Design review of a nanobody against an alphaproteobacterial toxin

Target toxin: MASSKPKPYRLRPCALDDLEAIWLYTAKQWSVDQADIYIRQLTAGLDLLAEQPEIARERPELNPPVRVYPVGSHVIIYQIETDHIDIIRLRHGREDWANDPTYG

Starting nanobody: QVQLVESGGGLVQPGGSLRLSCAASGFDFDYPFFNWYRQVPGQGLEWVTSIRDDENITYADSVKGRFTVSRDNPKSTVSLQMNSLKPEDTGVYYCMAMSWNRGYHKHWGQGTQVTVSS

The predicted pose of the binder on its target:
Amino acid sequence: MASSKPKPYRLRPCALDDLEAIWLYTAKQWSVDQADIYIRQLTAGLDLLAEQPEIARERPELNPPVRVYPVGSHVIIYQIETDHIDIIRLRHGREDWANDPTYG
Amino acid sequence: QVQLVESGGGLVQPGGSLRLSCAASGFDFDYPFFNWYRQVPGQGLEWVTSIRDDENITYADSVKGRFTVSRDNPKSTVSLQMNSLKPEDTGVYYCMAMSWNRGYHKHWGQGTQVTVSS
Repeated sequence: MASSKPKPYRLRPCALDDLEAIWLYTAKQWSVDQADIYIRQLTAGLDLLAEQPEIARERPELNPPVRVYPVGSHVIIYQIETDHIDIIRLRHGREDWANDPTYG
Repeated sequence: QVQLVESGGGLVQPGGSLRLSCAASGFDFDYPFFNWYRQVPGQGLEWVTSIRDDENITYADSVKGRFTVSRDNPKSTVSLQMNSLKPEDTGVYYCMAMSWNRGYHKHWGQGTQVTVSS
């Protein structure tokens, strides 16, 4: 009998860079403790996408077409692959990410 | 089990240099995000520098131009070259790695003492 389980997520190198930048900005602006709290909030969002990858619809109007899920002050830009969730970027919600969602 | 072990601390005069090393073990292939922190006496932990395996490197303003971080993936080591040391650089230096492979985790070493004093 088939069983259902969440797909793993994988972070692209640029998404890892985004997490570092977010952590460093938050740590400088407030504290290391606040940076850890916020990173755990973003990571909980990644875990949710692994469990419910279709919670955000694919956005065909974007180039390339991607899925966008908001967490805190950021958006997680991702795609669903056969065996994993491909985490492309984490962009600030105030950025013009819709114009170039995968740009570093 | 993940382990980080720092070494290379010591006593040095102002203007001197030290090279710290962090030996990492127990990580898998995914890109651990390595960081150096320091505990200055009477203050909390202060972030010093961060390095990813694709050479994305960032420094705290207080150390830019004086400190250089590097990694040697085949040897599973991260190094911190500290030049032009000042008394305010005195503290316990910790290597820390972040990983997201199975959730977000911070992994800390035991620390190595750096003392800058005439």

The site was mostly helical, with hydrophobic residues, including the target's Leu16, Trp23, Leu24 and Ile39, among its charged Asp17, Glu20, Lys28, Asp36 and Arg40. The nanobody met it with all three CDR loops and framework residues Tyr37 and Trp47. Numbering is sequential along each chain and follows no antibody scheme. Structures and outcomes alike were computed, so a prediction rather than an experiment settled each comparison.

The first variant put aspartate in place of Arg52, a CDR2 residue that lay against the target's Pro13 and Leu16 and formed a salt bridge with Asp17. Predicted affinity fell. The binder could not be placed reliably, possibly because a negative charge now faced an acidic patch.

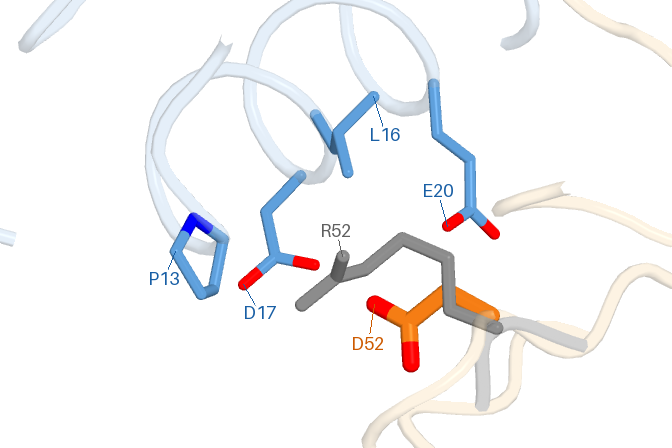
Aspartate (orange) in place of Arg52 (gray), overlaid on the earlier pose near the target's Pro13, Leu16, Asp17 and Glu20 (blue). Only one of the repeated predictions is pictured each time, with dashes for its possible hydrogen bonds; the text follows the consensus of the predictions, so the two can differ.

Next came glutamate in place of Ser50 in CDR2 and leucine in place of Tyr104 in CDR3. The serine had grazed the target's Glu20 and Leu24, while the tyrosine hydrogen-bonded to Asp36 and covered Ile39, Arg40 and Thr43. The pair was predicted to impair binding. Its pose was uncertain; repulsion from Glu20 or loss of the aromatic ring could have been responsible.

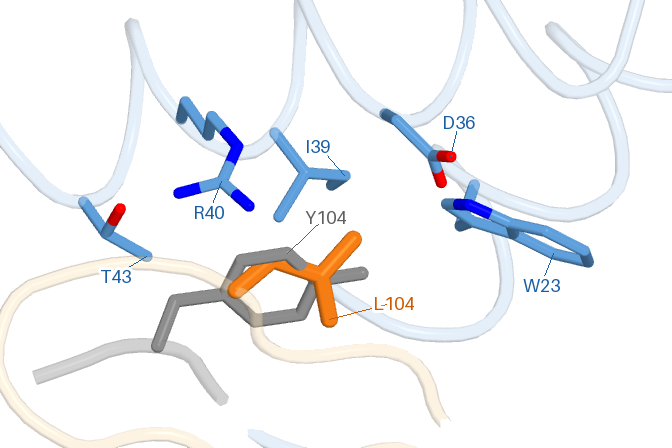
Leucine in place of Tyr104, near the target's Asp36, Ile39, Arg40 and Thr43.

Isoleucine in place of Gly103, a CDR3 residue that brushed the target's Tyr9, was expected to hurt. No dependable pose emerged, but the loop may have needed glycine's small size or backbone freedom.

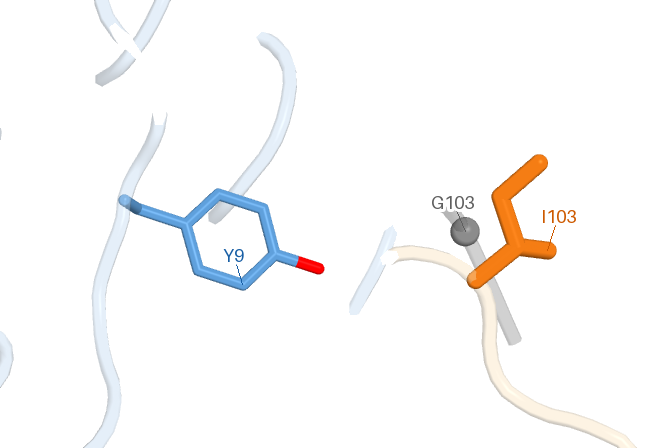
Isoleucine in place of Gly103, beside the target's Tyr9.

Still on the starting design, serine went in place of Asp53, which had no stable target contact from CDR2, and phenylalanine in place of Tyr104, removing the hydroxyl that bonded to the target's Asp36. Predicted affinity rose, making this the best design so far. In a shifted pose, Ser53 hydrogen-bonded to the target's Glu20 through backbone and side chain, and Phe104 rested on Asp36, Ile39 and Arg40. Trading an acid for a hydrogen-bond donor near Glu20 plausibly helped, though neither edit was tested alone.

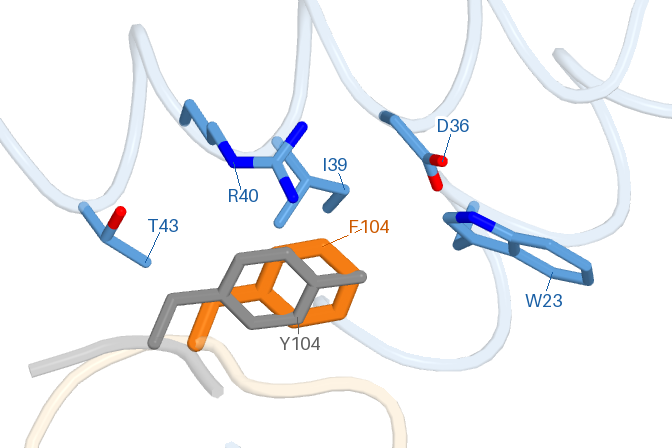
Phenylalanine in place of Tyr104, near the target's Asp36, Ile39, Arg40 and Thr43.

Glycine in place of Ser50 and valine in place of Thr58 changed CDR2 residues that both skimmed the target's Leu24, with Thr58 also near Lys28. Predicted affinity stayed about level, and neither edit was kept. Val58 sat more closely against both target residues, for no evident net gain.

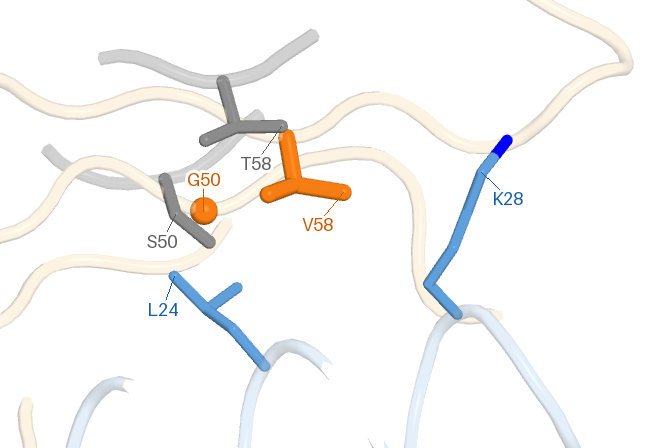
Valine in place of Thr58 and glycine in place of Ser50, near the target's Leu24 and Lys28.

Methionine in place of Phe33, which lay against the target's Glu20 and Trp23 from CDR1, was paired with glutamate in place of the lightly engaged Thr58. This was predicted to improve binding, and both edits were carried forward. Met33 kept those contacts and added a backbone hydrogen bond to Glu20, while Glu58 formed a salt bridge with the target's Lys28. Either gain may have outweighed a lost salt bridge between the binder's Arg52 and the target's Glu20.

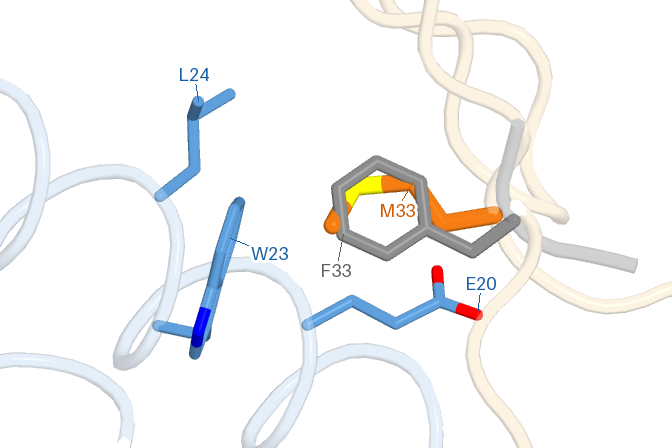
Methionine in place of Phe33, beside the target's Glu20, Trp23 and Leu24.

Valine in place of Glu58 and isoleucine in place of Lys106 in CDR3 replaced the salt-bridge partners of the target's Lys28 and Asp36, respectively. Predicted affinity decreased. Val58 found no lasting contact and Ile106 scarcely reached Asp36, suggesting that the charge pairs were lost with little packing in return.

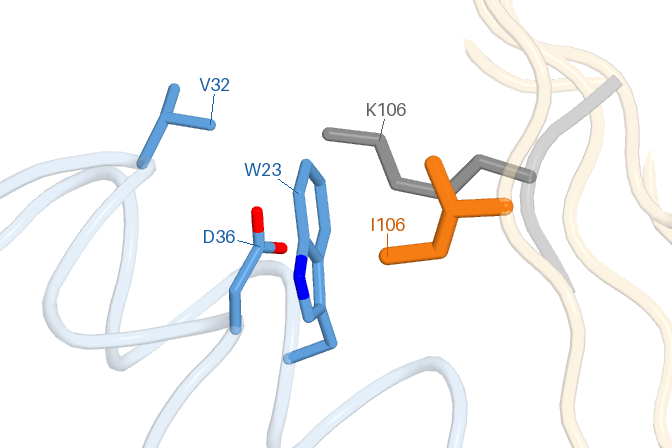
Isoleucine in place of Lys106, near the target's Trp23, Val32 and Asp36.

Tyrosine in place of Met96, a CDR3 residue resting on the target's Trp23, was expected to hurt. The tyrosine lost that contact and only brushed Asp36, while the binder's Lys106 came close to the target's like-charged Arg40. Flexible methionine probably fitted this space better than a rigid ring.

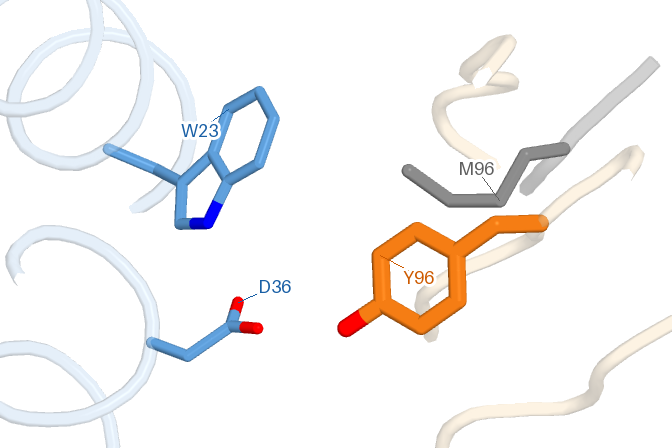
Tyrosine in place of Met96, near the target's Trp23 and Asp36.

In CDR1, tryptophan went in place of Asn35, which had only glancing contact with the target's Trp23. Predicted affinity fell. The new ring reached Trp23 and Leu24, but the binder's Trp47 lost Leu24 and its Trp100 lost a hydrogen bond to the target's Thr43. The added bulk apparently displaced existing contacts.

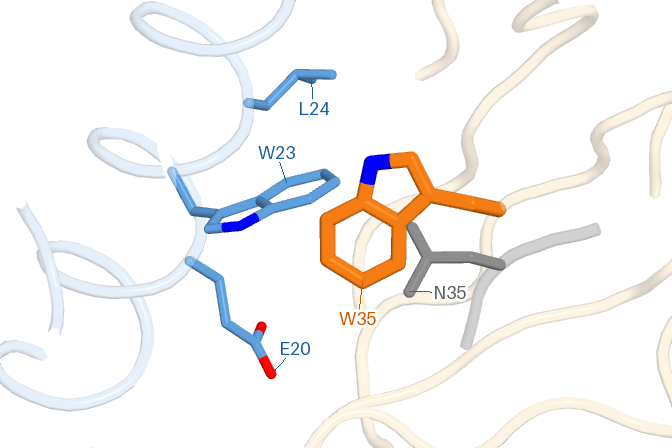
Tryptophan in place of Asn35, near the target's Glu20, Trp23 and Leu24.

Lysine in place of the same Asn35 was predicted to impair binding. It lay along the target's Trp23, but the binder's Trp47 came off Leu24 and Lys28, and its Met33 lost the backbone bond to Glu20. Again, a longer side chain seemed to unsettle its neighbours.

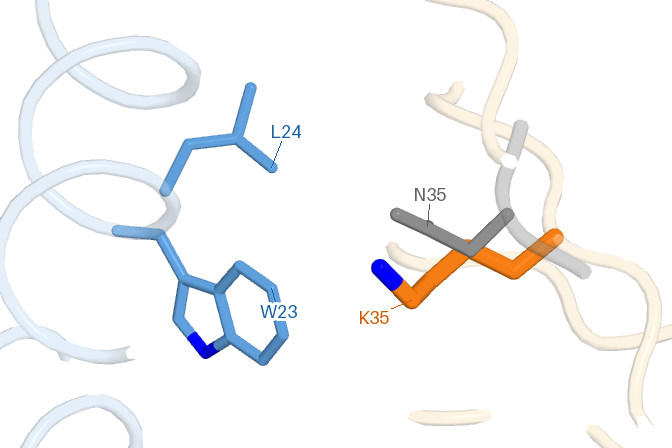
Lysine in place of Asn35, near the target's Trp23 and Leu24.

Arginine in place of Pro32 in CDR1 came with valine in place of Met98 in CDR3. The proline had grazed the target's Glu20, and the methionine had pressed against Trp23. Predicted affinity decreased. Arg32 gained contact with Leu16 and a salt bridge to Glu20, but Val98 met Glu20 instead of Trp23. Losing methionine's packing or proline's rigidity may have cost more than the bridge supplied.

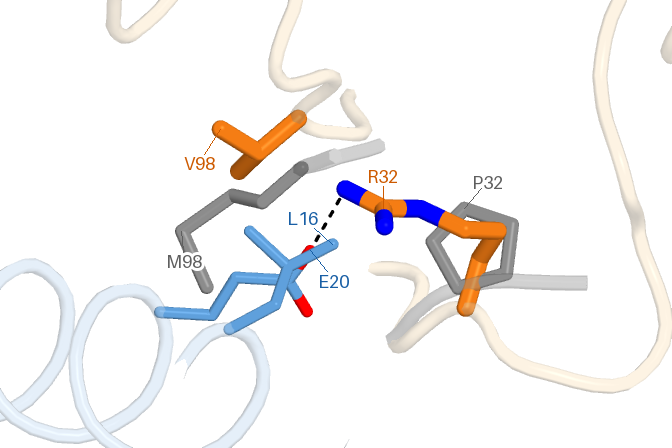
Arginine in place of Pro32 and valine in place of Met98, near the target's Leu16 and Glu20, with the old binder overlaid on the new pose.

Lysine in place of Asn35 returned with proline in place of Arg52. The asparagine lightly touched the target's Trp23, and the arginine by now only skirted Asp17, Glu20 and Ala21. Predicted affinity fell sharply. No reliable pose was found; proline may have distorted CDR2, compounding the lysine's effect.

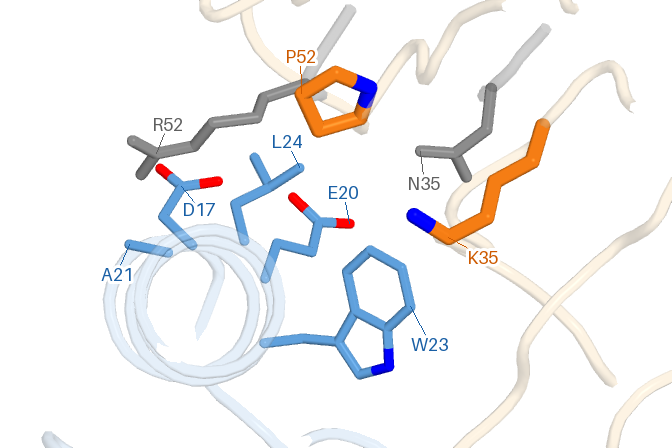
Proline in place of Arg52 and lysine in place of Asn35, near the target's Asp17, Glu20, Ala21 and Trp23.

Asparagine in place of that loosely engaged Arg52, tried alone, was expected to hurt. Asn52 settled against the target's Glu20, but the binder's Met33, Trp47 and Met96 each lost an interaction, so the cost may have arisen elsewhere in the interface.

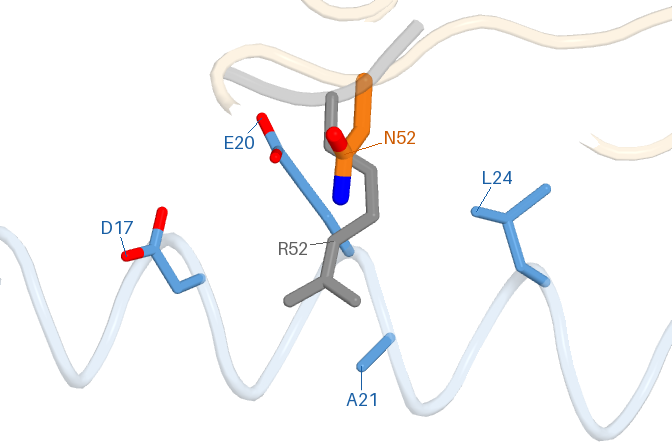
Asparagine in place of Arg52, near the target's Asp17, Glu20, Ala21 and Leu24.

Tryptophan in place of Met96, which contacted the target's Trp23, was combined with tyrosine in place of Phe104, which covered Ile39 and Arg40. Together they were predicted to impair binding. Trp96 kept the Trp23 contact and Tyr104 regained its hydrogen bond to Asp36, although the binder's Trp100 left the target's Glu20. These contacts offered no clear explanation.

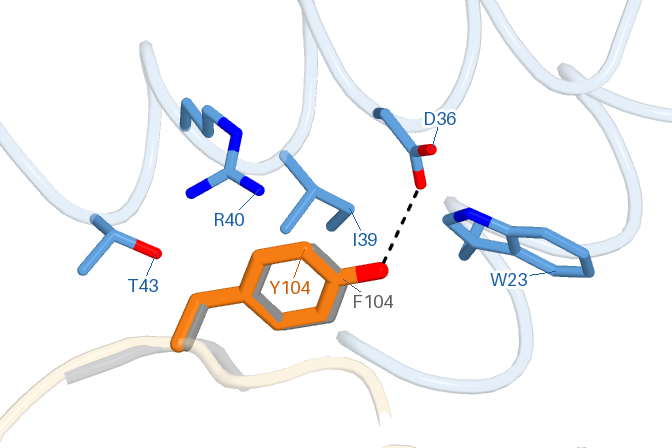
Tyrosine in place of Phe104, near the target's Asp36, Ile39, Arg40 and Thr43.

Phenylalanine went in place of Trp100, the CDR3 residue that nestled among the target's Leu11, Leu16, Leu19, Glu20, Ile39 and Thr43 and hydrogen-bonded to Thr43. Predicted affinity increased, giving a new best design so far. Phe100 retained Leu16, Leu19, Glu20 and Ile39, and both it and the binder's Gly103 formed backbone hydrogen bonds to the target's Tyr9. The smaller ring probably let the loop settle against that strand, offsetting lost contacts between the binder's Trp47 and the target's Leu24 and Lys28.

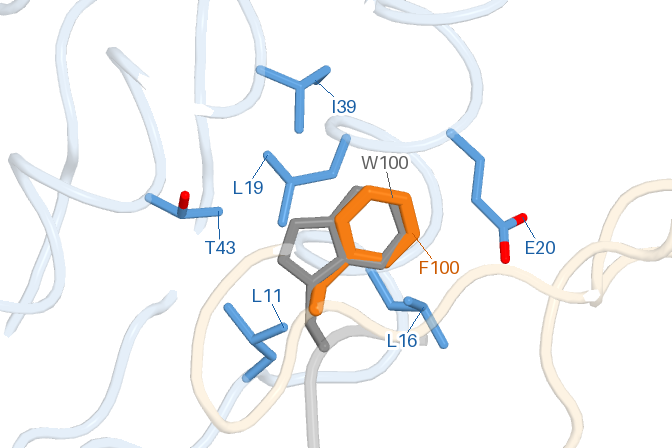
Phenylalanine in place of Trp100, among the target's Leu11, Leu16, Leu19, Glu20, Ile39 and Thr43.

Serine in place of Arg52 was paired with threonine in place of Tyr59, also in CDR2. The arginine now lay across the target's Glu20, Ala21 and Leu24, with a salt bridge to Glu20 and a hydrogen bond to the Asp17 backbone; the tyrosine had no consistent contact. The pair was expected to help and was kept. Ser52 sat against Glu20, and Thr59 stayed unengaged. The binder's Trp47 gained the target's Val32, while its Glu58 gained Leu24 but lost the salt bridge to Lys28. A small residue may have eased this repacking, but the contacts did not settle the cause.

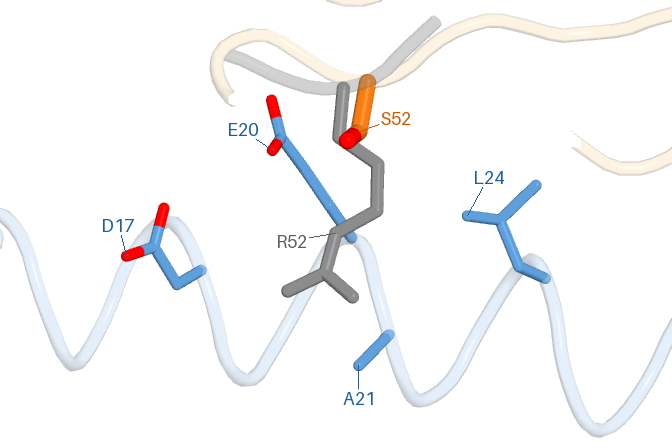
Serine in place of Arg52, near the target's Asp17, Glu20, Ala21 and Leu24.

That variant was the best overall, with predicted affinity far above the start and a confidently modelled interface. It carried Met33, Ser52, Ser53, Glu58, Thr59, Phe100 and Phe104.

Final nanobody: QVQLVESGGGLVQPGGSLRLSCAASGFDFDYPMFNWYRQVPGQGLEWVTSISSDENIETADSVKGRFTVSRDNPKSTVSLQMNSLKPEDTGVYYCMAMSFNRGFHKHWGQGTQVTVSS

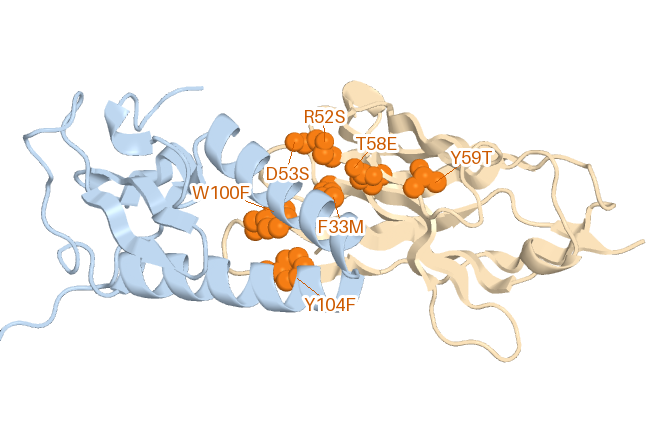
The final complex, with the target pale blue, the binder pale orange and the changed side chains as orange spheres.

The predictions favored a binder with phenylalanine at 100 against the target's Leu16, Leu19 and Ile39, the only gain isolated to one edit, and glycine at 103 beside Tyr9. They also favored flexible methionines at binder positions 33, 96 and 98 around the target's Trp23, small polar residues at 52 and 53 by Glu20, glutamate at 58 by Leu24 and Lys28, phenylalanine at 104 over Ile39 and Arg40, and lysine at 106 opposite Asp36. Most of these preferences rested on paired edits. The predictions disfavored long or bulky side chains at 35, aromatic rings at 96, isoleucine at 103, aspartate, asparagine or proline at 52, and removing the charges at 58 and 106 together.